The target was a bacterial SelT/SelW/SelH family protein: MAARAAEDLFTEFKSGIESMKLIAAGGGRFEVVVDGNLIYSKAETGRHAEEGELVRLVAEATGMVPKSMEAVA

The starting antibody Fv, numbered sequentially along each chain, was: VH: EVQLVESGAEVKKPGSSVKVSCMASGGTFSRSTISWVRQAPGQGLEWMGGIIPARGTTNYAQKFQGRVTITADASTSTVYMELSSLRSEDTAVYYCARLMISIRGSRINSGLDVWGQGTTVTVSS VL: QSALTQPASLSGSPGQSITISCSGSSSDIGGSYSVSWYQQHPGKAPKLIIYDVSKRPSGVSDRLSGSKSGTTASLTISGLQAEDEADYYCSSHAGPLAVVFGGGTKLTVL

Backbone model:
Amino acid sequence: MAARAAEDLFTEFKSGIESMKLIAAGGGRFEVVVDGNLIYSKAETGRHAEEGELVRLVAEATGMVPKSMEAVA
Amino acid sequence: EVQLVESGAEVKKPGSSVKVSCMASGGTFSRSTISWVRQAPGQGLEWMGGIIPARGTTNYAQKFQGRVTITADASTSTVYMELSSLRSEDTAVYYCARLMISIRGSRINSGLDVWGQGTTVTVSS
Amino acid sequence: QSALTQPASLSGSPGQSITISCSGSSSDIGGSYSVSWYQQHPGKAPKLIIYDVSKRPSGVSDRLSGSKSGTTASLTISGLQAEDEADYYCSSHAGPLAVVFGGGTKLTVL
């Protein structure tokens, strides 16, 4: 869970991310913090993050374009 | 609360170059994608190019390829647009604008949501 | 030339509805390309009023609505008011660094 989240975010954003904190604690707690901003909380949604959801949330919160979406027409 | 502040107006001679700056302030969006859009007097909006600052990725409209260079300085949250070999038809207001990120599926559904105040560049002999 | 075609001018009376068209090719507006609309008053920077075809940014009046059918996008302004008199531009976004504007429409409120 946490390892896949970290891999996805660094694959898409690399050097654009200054800090990342992944909290996987007792009671099934899972939180993602990027550059000090809470991006995802399993406690708030009541579910696991969906495929692509964390990348979307980071992009929308920070204005960074995911590498996979840089394509020029 | 995010603002884009552009450098001041310029008067240039044909054949010279102009470099316009665009500084982001407010919020944490210094890594935002920036487009440059110009507007000649009485004319429409014309996209010139843009930059993804984190990776330095640029693309330019074909009309400006070879004459425009867009760069970024992350340490000052500033993006620059340089247009060379100026002609009278380059007289225009030059805007920088931030790309708003909205993602649906695998696509960015975007628009330019924050605009600088515009920089007037006058090219005259 | 602009790759997106808009009427050069339109006019309407206060209280009426008016629709501004934005036509492109299948490579401009067709498929999954994003469409945005901008309003520009004289001497001012453009303002984003519609993104992703039909979505309004916070603070934009619900009198403004957007739609797309085939290769034509449309902006509709209902309950036309004097302050709606402005230039309107559509834009097509094929990617974050692939942006095209329409030629613009001058809207006059009579």
């Amino acid at each position: 869970m946490a390892a896949r989240a970290a891999e996805d975010l660094f694959t898409e954003f690399k050097s654009g991310i200054e800090s990342m904190k992944l909290i996987a604690a007792g009671g099934g707690r899972f939180e993602v913090v990027v550059d000090g901003n809470l991006i995802y909380s399993k406690a708030e949604t009541g579910r696991h993050a969906e495929e692509g959801e964390l990348v979307r949330l980071v992009a929308e919160a920070t204005g960074m374009v995911p590498k996979s979406m840089e394509a020029v027409a | 609360e995010v603002q884009l502040v552009e450098s001041g107006a310029e008067v240039k001679k044909p054949g010279s170059s102009v470099k316009v700056s665009c500084m982001a302030s407010g919020g944490t969006f210094s890594r935002s994608t920036i487009s440059w859009v110009r507007q000649a007097p009485g004319q429409g909006l014309e996209w010139m190019g843009g930059i993804i600052p984190a990776r330095g990725t640029t693309n330019y409209a074909q009309k400006f390829q070879g004459r425009v260079t867009i760069t970024a300085d992350a340490s000052t949250s500033t993006v620059y647009m340089e247009l060379s070999s100026l002609r009278s038809e380059d007289t225009a207001v030059y805007y920088c604008a931030r790309l708003m990120i909205s993602i649906r599926g695998s696509r960015i559904n975007s628009g330019l949501d924050v605009w600088g105040q515009g920089t007037t560049v006058t090219v005259s002999s | 030339q602009s790759a997106l075609t808009q009427p050069a001018s339109l006019s309407g009376s206060p209280g009426q509805s008016i629709t501004i068209s934005c036509s492109g090719s299948s490579s401009d507006i067709g498929g999954s390309y994003s469409v945005s609309w901008y309003q520009q008053h004289p001497g001012k920077a453009p303002k984003l009023i519609i993104y992703d075809v039909s979505k309004r940014p916070s603070g934009v009046s619900d009198r403004l609505s957007g739609s797309k059918s085939g290769t034509t996008a449309s902006l509709t302004i209902s309950g036309l008011q004097a302050e709606d008199e402005a230039d309107y531009y559509c834009s097509s976004h094929a990617g974050p660094l692939a942006v095209v504007f329409g030629g613009g429409t001058k809207l006059t409120v009579l």

All structures and outcomes below were predicted by a model, and none was checked by experiment.

## Step 1: Heavy 32, 103, 106 and light 97

Heavy S32→E/I103→Q/S106→F with light L97→F came out far behind the starting design in the prediction. Heavy I103 in CDR-H3 had rested against target R56, P66 and M69, with a backbone hydrogen bond to E60, while the other three residues made little or no contact. Polar glutamine may have suited that greasy patch poorly, but the variant could not be placed reliably, leaving the cause open. The starting design remained the reference.

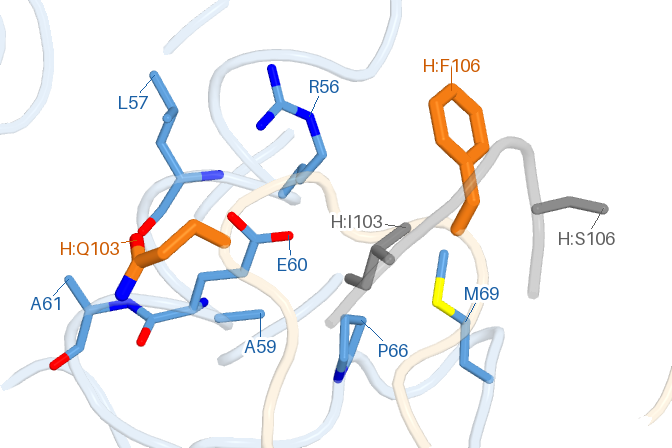
Heavy I103→Q/S106→F overlaid on the earlier pose near target R56, E60, P66 and M69, with old side chains gray, new ones orange and target residues blue. The close-ups each come from a single predicted structure, whose polar contacts are dashed; the text goes by what most predictions agree on, which may be fewer bonds.

## Step 2: Heavy 55 and light 98

With heavy R55→W and light A98→N, the modelled interaction got stronger. Heavy R55 in CDR-H2 had lain against target K67 and E70, forming a salt bridge with E70 and a hydrogen bond to the V65 backbone. Tryptophan gave up the salt bridge, kept the rest and also reached target E12, F13 and K14. Its broad ring probably repaid the lost charge pair by covering more surface. Light N98 only grazed target V72 and A73. This variant became the reference.

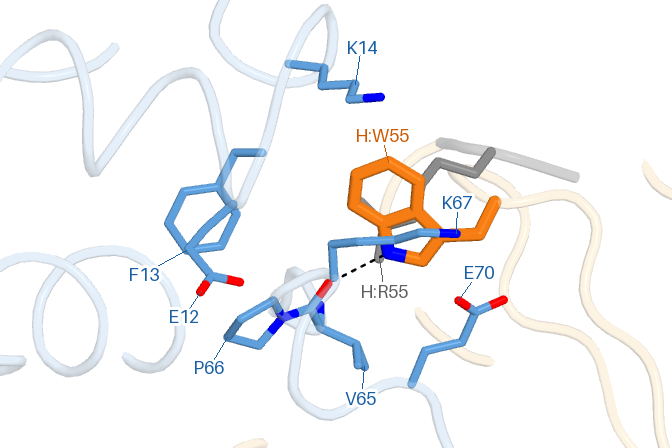
Heavy R55→W beside target E12, F13, K14, V65, K67 and E70.

## Step 3: Heavy 28, 31, 103 and light 98

A large predicted loss followed heavy T28→D/R31→I/I103→V with light N98→V. Heavy R31 in CDR-H1 had paired with target D35, hydrogen-bonded to the G16 backbone and leaned on M64. An isoleucine side chain could supply neither polar interaction, and valine shortened the well-packed heavy 103. Either might have mattered, but no dependable pose emerged to show it.

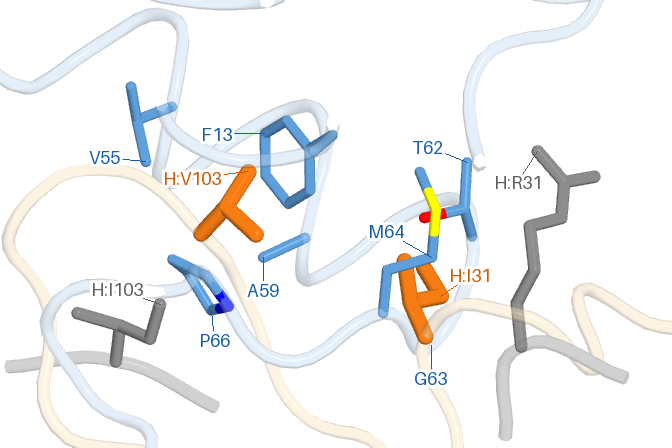
Heavy R31→I/I103→V overlaid on the earlier pose near target A59, T62, M64 and P66.

## Step 4: Heavy 55 and 59

Heavy W55→L/N59→G fell far behind the reference in the prediction. Leucine lacked both the breadth of the indole and its hydrogen-bond donor, while glycine removed a side chain that had touched target V72. The binding position was uncertain, so these were plausible costs only.

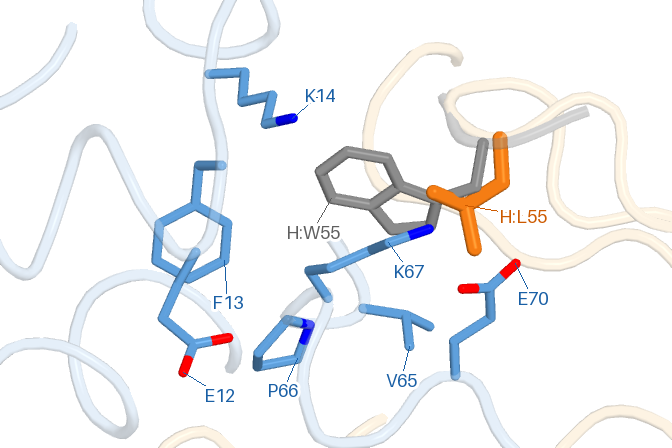
Heavy W55→L overlaid on the earlier pose near target F13, K14, V65 and E70.

## Step 5: Heavy 54 and light 34

Heavy A54→L with light S34→G produced a predicted gain. The alanine in CDR-H2 had made no lasting contact, whereas leucine reached target M64, a natural nonpolar partner. Light 34 stayed off the target as either residue, which made leucine the likelier contributor. Both substitutions passed into the reference.

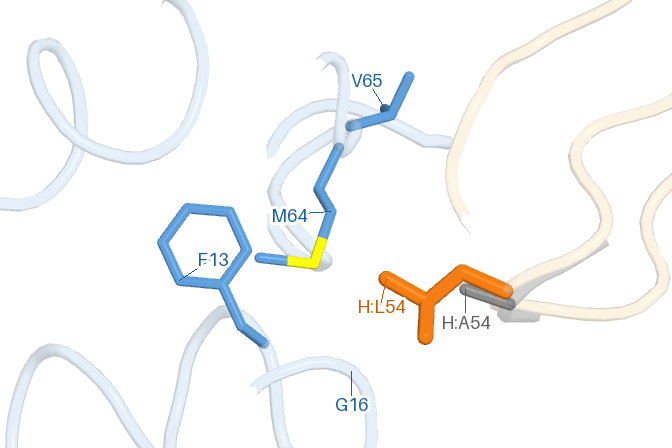
Heavy A54→L near target F13, G16, M64 and V65.

## Step 6: Heavy 30, 54, 55 and 101

The modelled interaction became much weaker with heavy S30→R/L54→A/W55→N/I101→V. Heavy R30 gained a salt bridge to target E18, but the other three side chains shrank. Alanine lost target M64, asparagine retained only a hydrogen bond to target E70, and valine kept target A59 and G63 but not E60. Heavy T57 also stopped packing against target E70. One new charge pair apparently could not replace so much close fit.

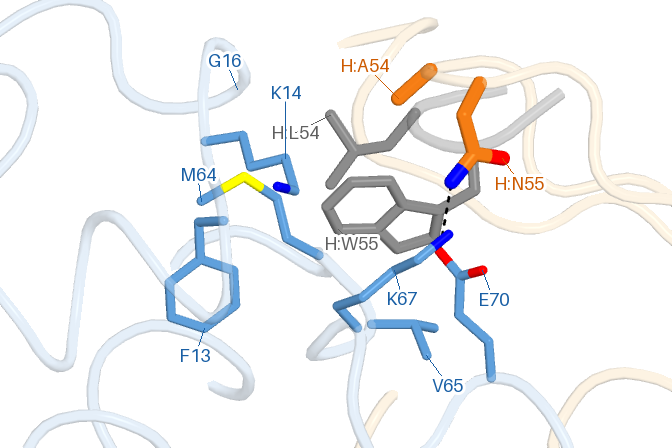
Heavy L54→A/W55→N near target F13, M64, V65 and E70.

## Step 7: Heavy 110 and light 99

Heavy S110→A with light V99→I left the prediction essentially level. Neither CDR3 position engaged the target before or after these modest changes, and the reference was retained.

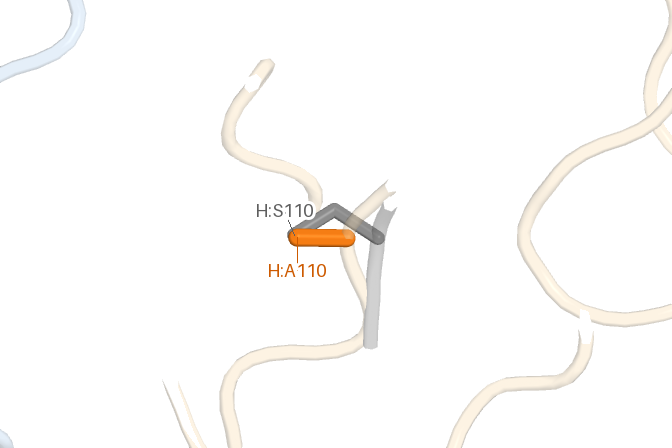
Heavy S110→A, with no target residue near enough to be drawn.

## Step 8: Heavy 31 and 57

For heavy R31→K/T57→L, the predicted loss was large. Lysine preserved the charge that had paired with target D35, but leucine removed the hydroxyl of heavy T57, which had been hydrogen-bonded to target E70. A nonpolar group beside that carboxylate may have been costly, although the model found no trustworthy arrangement for the complex.

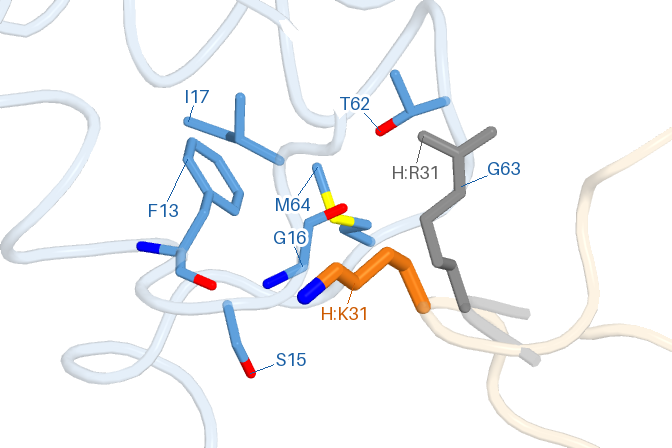
Heavy R31→K overlaid on the earlier pose near target G16, T62 and M64.

## Step 9: Heavy 54 and 101

Heavy L54→M/I101→N came out behind in the prediction. Methionine still met target M64. Asparagine kept the isoleucine's contacts with target A59, E60 and G63 and added hydrogen bonds to the backbone of A59, G63 and M64, while heavy W55 lost target E12. A buried amide must shed its water, so the new bonds may have brought little net benefit.

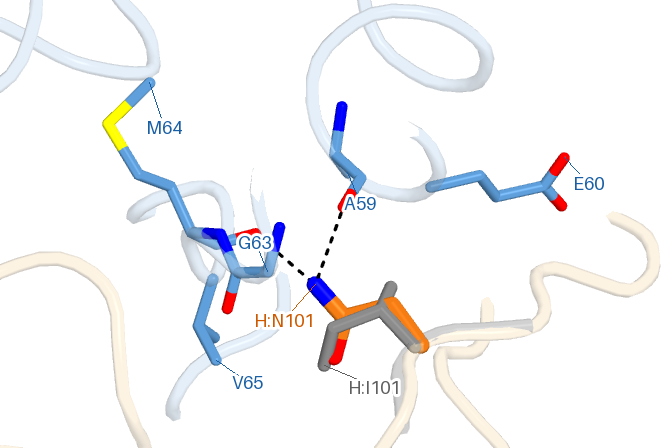
Heavy I101→N against target A59, E60, G63 and M64.

## Step 10: Heavy 55 and 108

The modelled interaction weakened with heavy W55→Y/I108→F. Tyrosine hydrogen-bonded to the backbone of target E12, V65 and K67 and packed along V65 to K67 and E70, but no longer covered F13 and K14. In CDR-H3, isoleucine had fitted against target V65 and M69, whereas phenylalanine merely brushed M69. Shape seemed to count for more than added bonds or bulk.

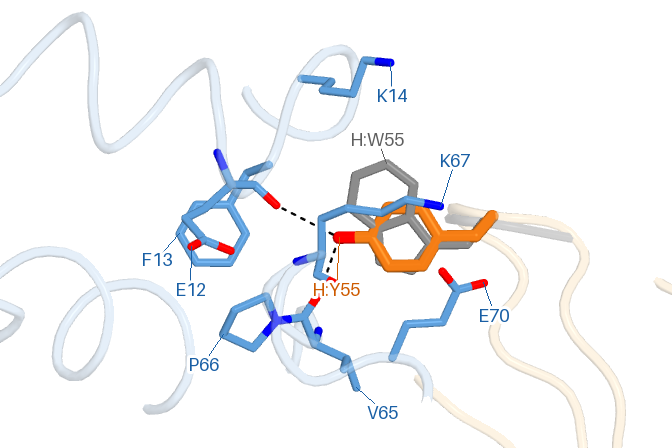
Heavy W55→Y among target E12, F13, K14, V65, K67 and E70.

## Step 11: Heavy 54 and 105

Heavy L54→G/G105→A gave a predicted loss. Glycine at heavy 54 could not reach target M64, and heavy 105 lost its faint touch on target M69. Light P96 picked up target E70, evidently too little to compensate.

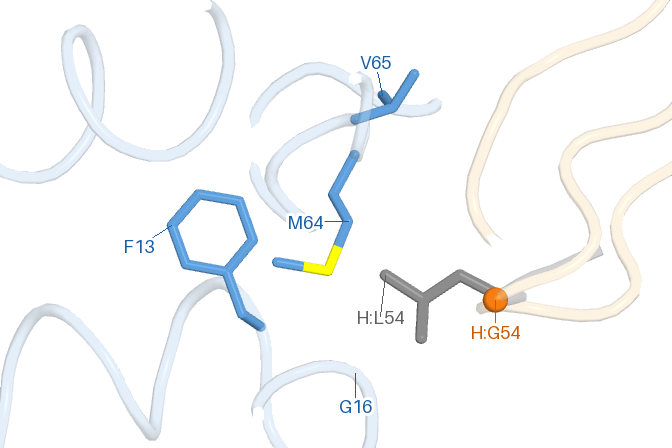
Heavy L54→G near target F13, M64 and V65.

## Step 12: Heavy 31 and 52

Heavy R31→K/I52→S trailed the reference by a wide margin in the prediction. Lysine stayed on target M64 and formed its salt bridge with E18 instead of D35. Heavy I52 had sat against target V65, which the small, polar serine scarcely reached. Losing that hydrophobic pairing was a plausible cause, though the shifted salt bridge may have contributed.

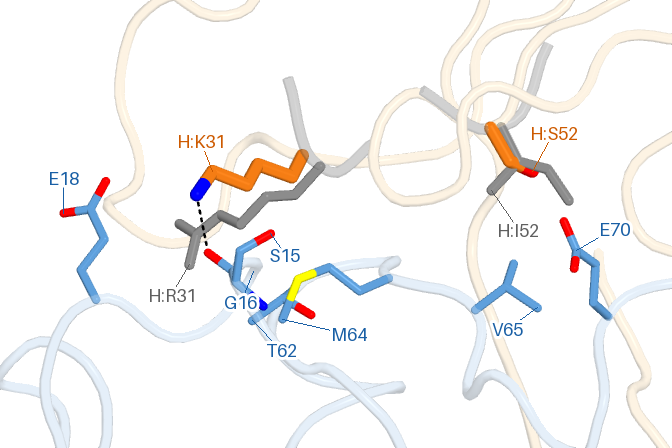
Heavy R31→K/I52→S near target E18, M64, V65 and E70.

## Step 13: Heavy 54 and 105

With heavy L54→K/G105→V, the modelled interaction got far weaker. Lysine brought a charge where leucine had met target M64, and valine may have strained CDR-H3 by replacing a flexible glycine. Without a credible pose, neither explanation could be confirmed.

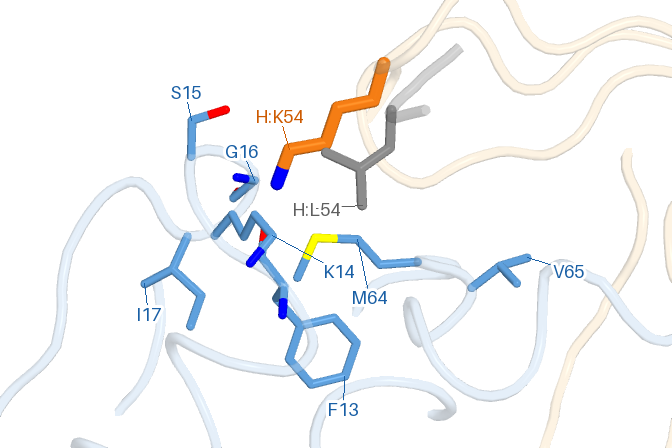
Heavy L54→K overlaid on the earlier pose near target F13, K14 and M64.

## Step 14: Heavy 29, 30, 53 and light 53

Heavy F29→I/S30→R/P53→R with light V53→T came out ahead in the prediction. None of these positions held a stable target contact before or after, and heavy R30 did not repeat the salt bridge of step 6. The only addition was light L97 against target V72. The loops may have settled differently, but the contacts did not account well for the gain. All four substitutions entered the reference.

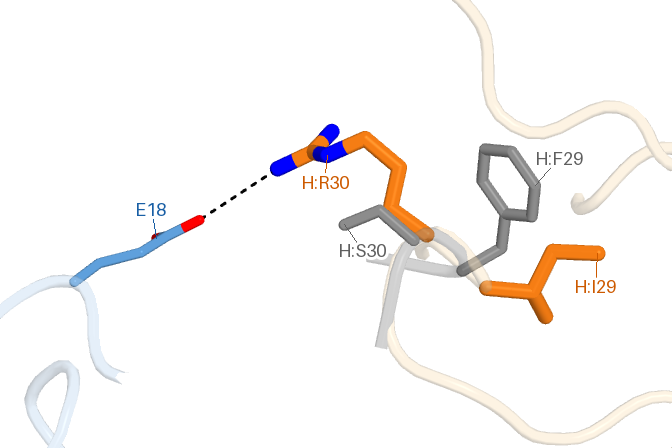
Heavy F29→I/S30→R with target E18.

## Step 15: Heavy 54 and 101

A predicted loss accompanied heavy L54→A/I101→V. Valine preserved the contacts with target A59, E60 and G63, but alanine again fell short of target M64, and light L97 left target V72. The missing nonpolar contacts were the likeliest explanation.

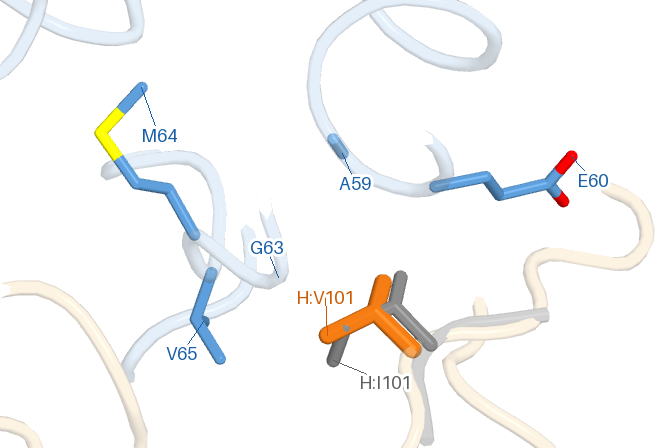
Heavy I101→V against target A59, E60 and G63.

## Step 16: Heavy 54 and 55

Heavy L54→A/W55→R, which restored both starting residues, fell behind in the prediction. Arginine recovered the salt bridge to target E70 but gave up E12, F13 and K14, and alanine lost target M64. Heavy R31 gained target T62 and light P96 gained target E70, while light L97 lost target V72. The result supported the joint value of heavy L54 and W55.

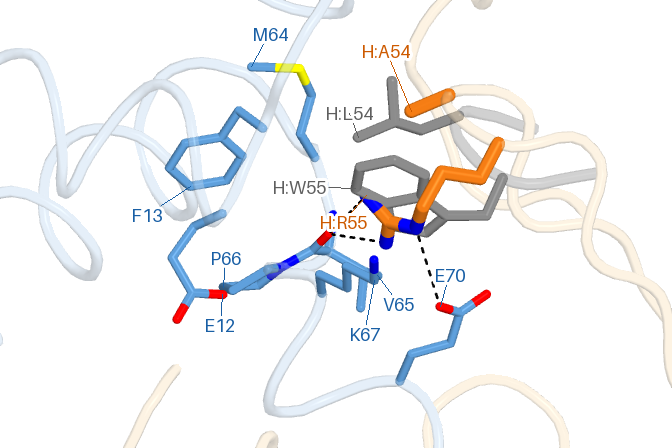
Heavy L54→A/W55→R near target F13, M64, V65, K67 and E70.

## Step 17: Heavy 31 and light 98

Heavy R31→K with light N98→E made no appreciable predicted difference. Lysine kept the arginine's interactions with target G16, D35 and M64 and added a salt bridge to E18. Light E98 touched target V72 and hydrogen-bonded to the A73 backbone, while light L97 lost V72. Lysine thus looked tolerable here, hinting that its partner substitutions drove the losses in steps 8 and 12. The reference stayed unchanged.

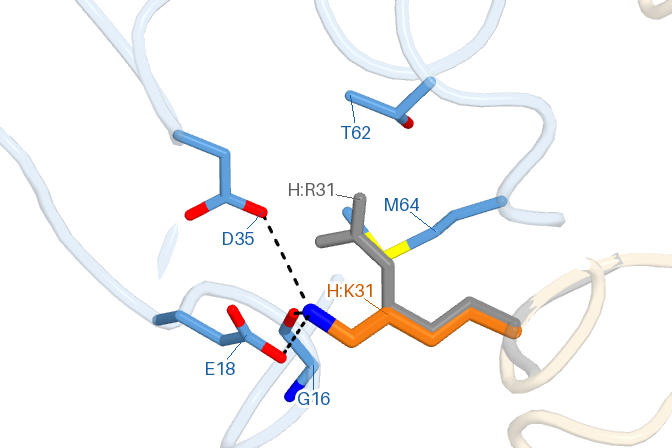
Heavy R31→K among target G16, E18, D35 and M64.

## Step 18: Heavy 59 and 105

The modelled interaction held about steady with heavy N59→L/G105→Q. Heavy 59 lost its contact with target V72 and heavy 105 its slight one with target M69, suggesting that neither contact was essential. The substitutions were not kept.

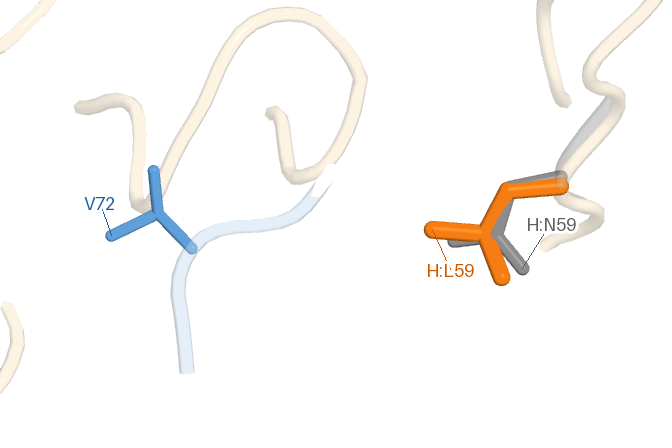
Heavy N59→L near target V72.

## The final design and the target's preferences

The step 14 design was the best overall, far ahead of the start in the prediction and with a confidently modelled interface. It carried heavy F29→I/S30→R/P53→R/A54→L/R55→W and light S34→G/V53→T/A98→N.

Its sequence was: VH: EVQLVESGAEVKKPGSSVKVSCMASGGTIRRSTISWVRQAPGQGLEWMGGIIRLWGTTNYAQKFQGRVTITADASTSTVYMELSSLRSEDTAVYYCARLMISIRGSRINSGLDVWGQGTTVTVSS VL: QSALTQPASLSGSPGQSITISCSGSSSDIGGSYGVSWYQQHPGKAPKLIIYDTSKRPSGVSDRLSGSKSGTTASLTISGLQAEDEADYYCSSHAGPLNVVFGGGTKLTVL

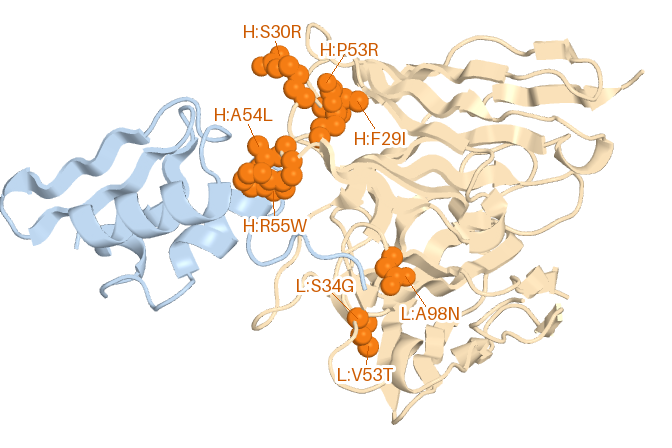
The whole final complex, with the target pale blue, the binder pale orange and side chains that differ from the start as orange spheres.

Substitutions always came in groups, so preferences at single positions remained inferences. The predictions favored close nonpolar packing on the target loop around M64 and V65, mostly from the heavy chain. In CDR-H2, that meant isoleucine at 52 against target V65, leucine at 54 against M64, and tryptophan at 55 spanning E12 to K14, K67 and E70. In CDR-H3, it meant branched aliphatic side chains: I101 on target A59, E60 and G63, I103 on R56, P66 and M69, and I108 on V65 and M69. Light P96 and L97 added contacts with target V65 and V72.

Around this core, the predictions favored a positive residue at heavy 31 facing target D35 and a hydrogen-bonding threonine at heavy 57 facing target E70. They disfavored variants with small or charged residues at heavy 54, replacements for heavy W55, polar residues at heavy 52, 101 or 103, or an aromatic ring at heavy 108. Extra hydrogen bonds and salt bridges did not rescue designs that gave up nonpolar fit.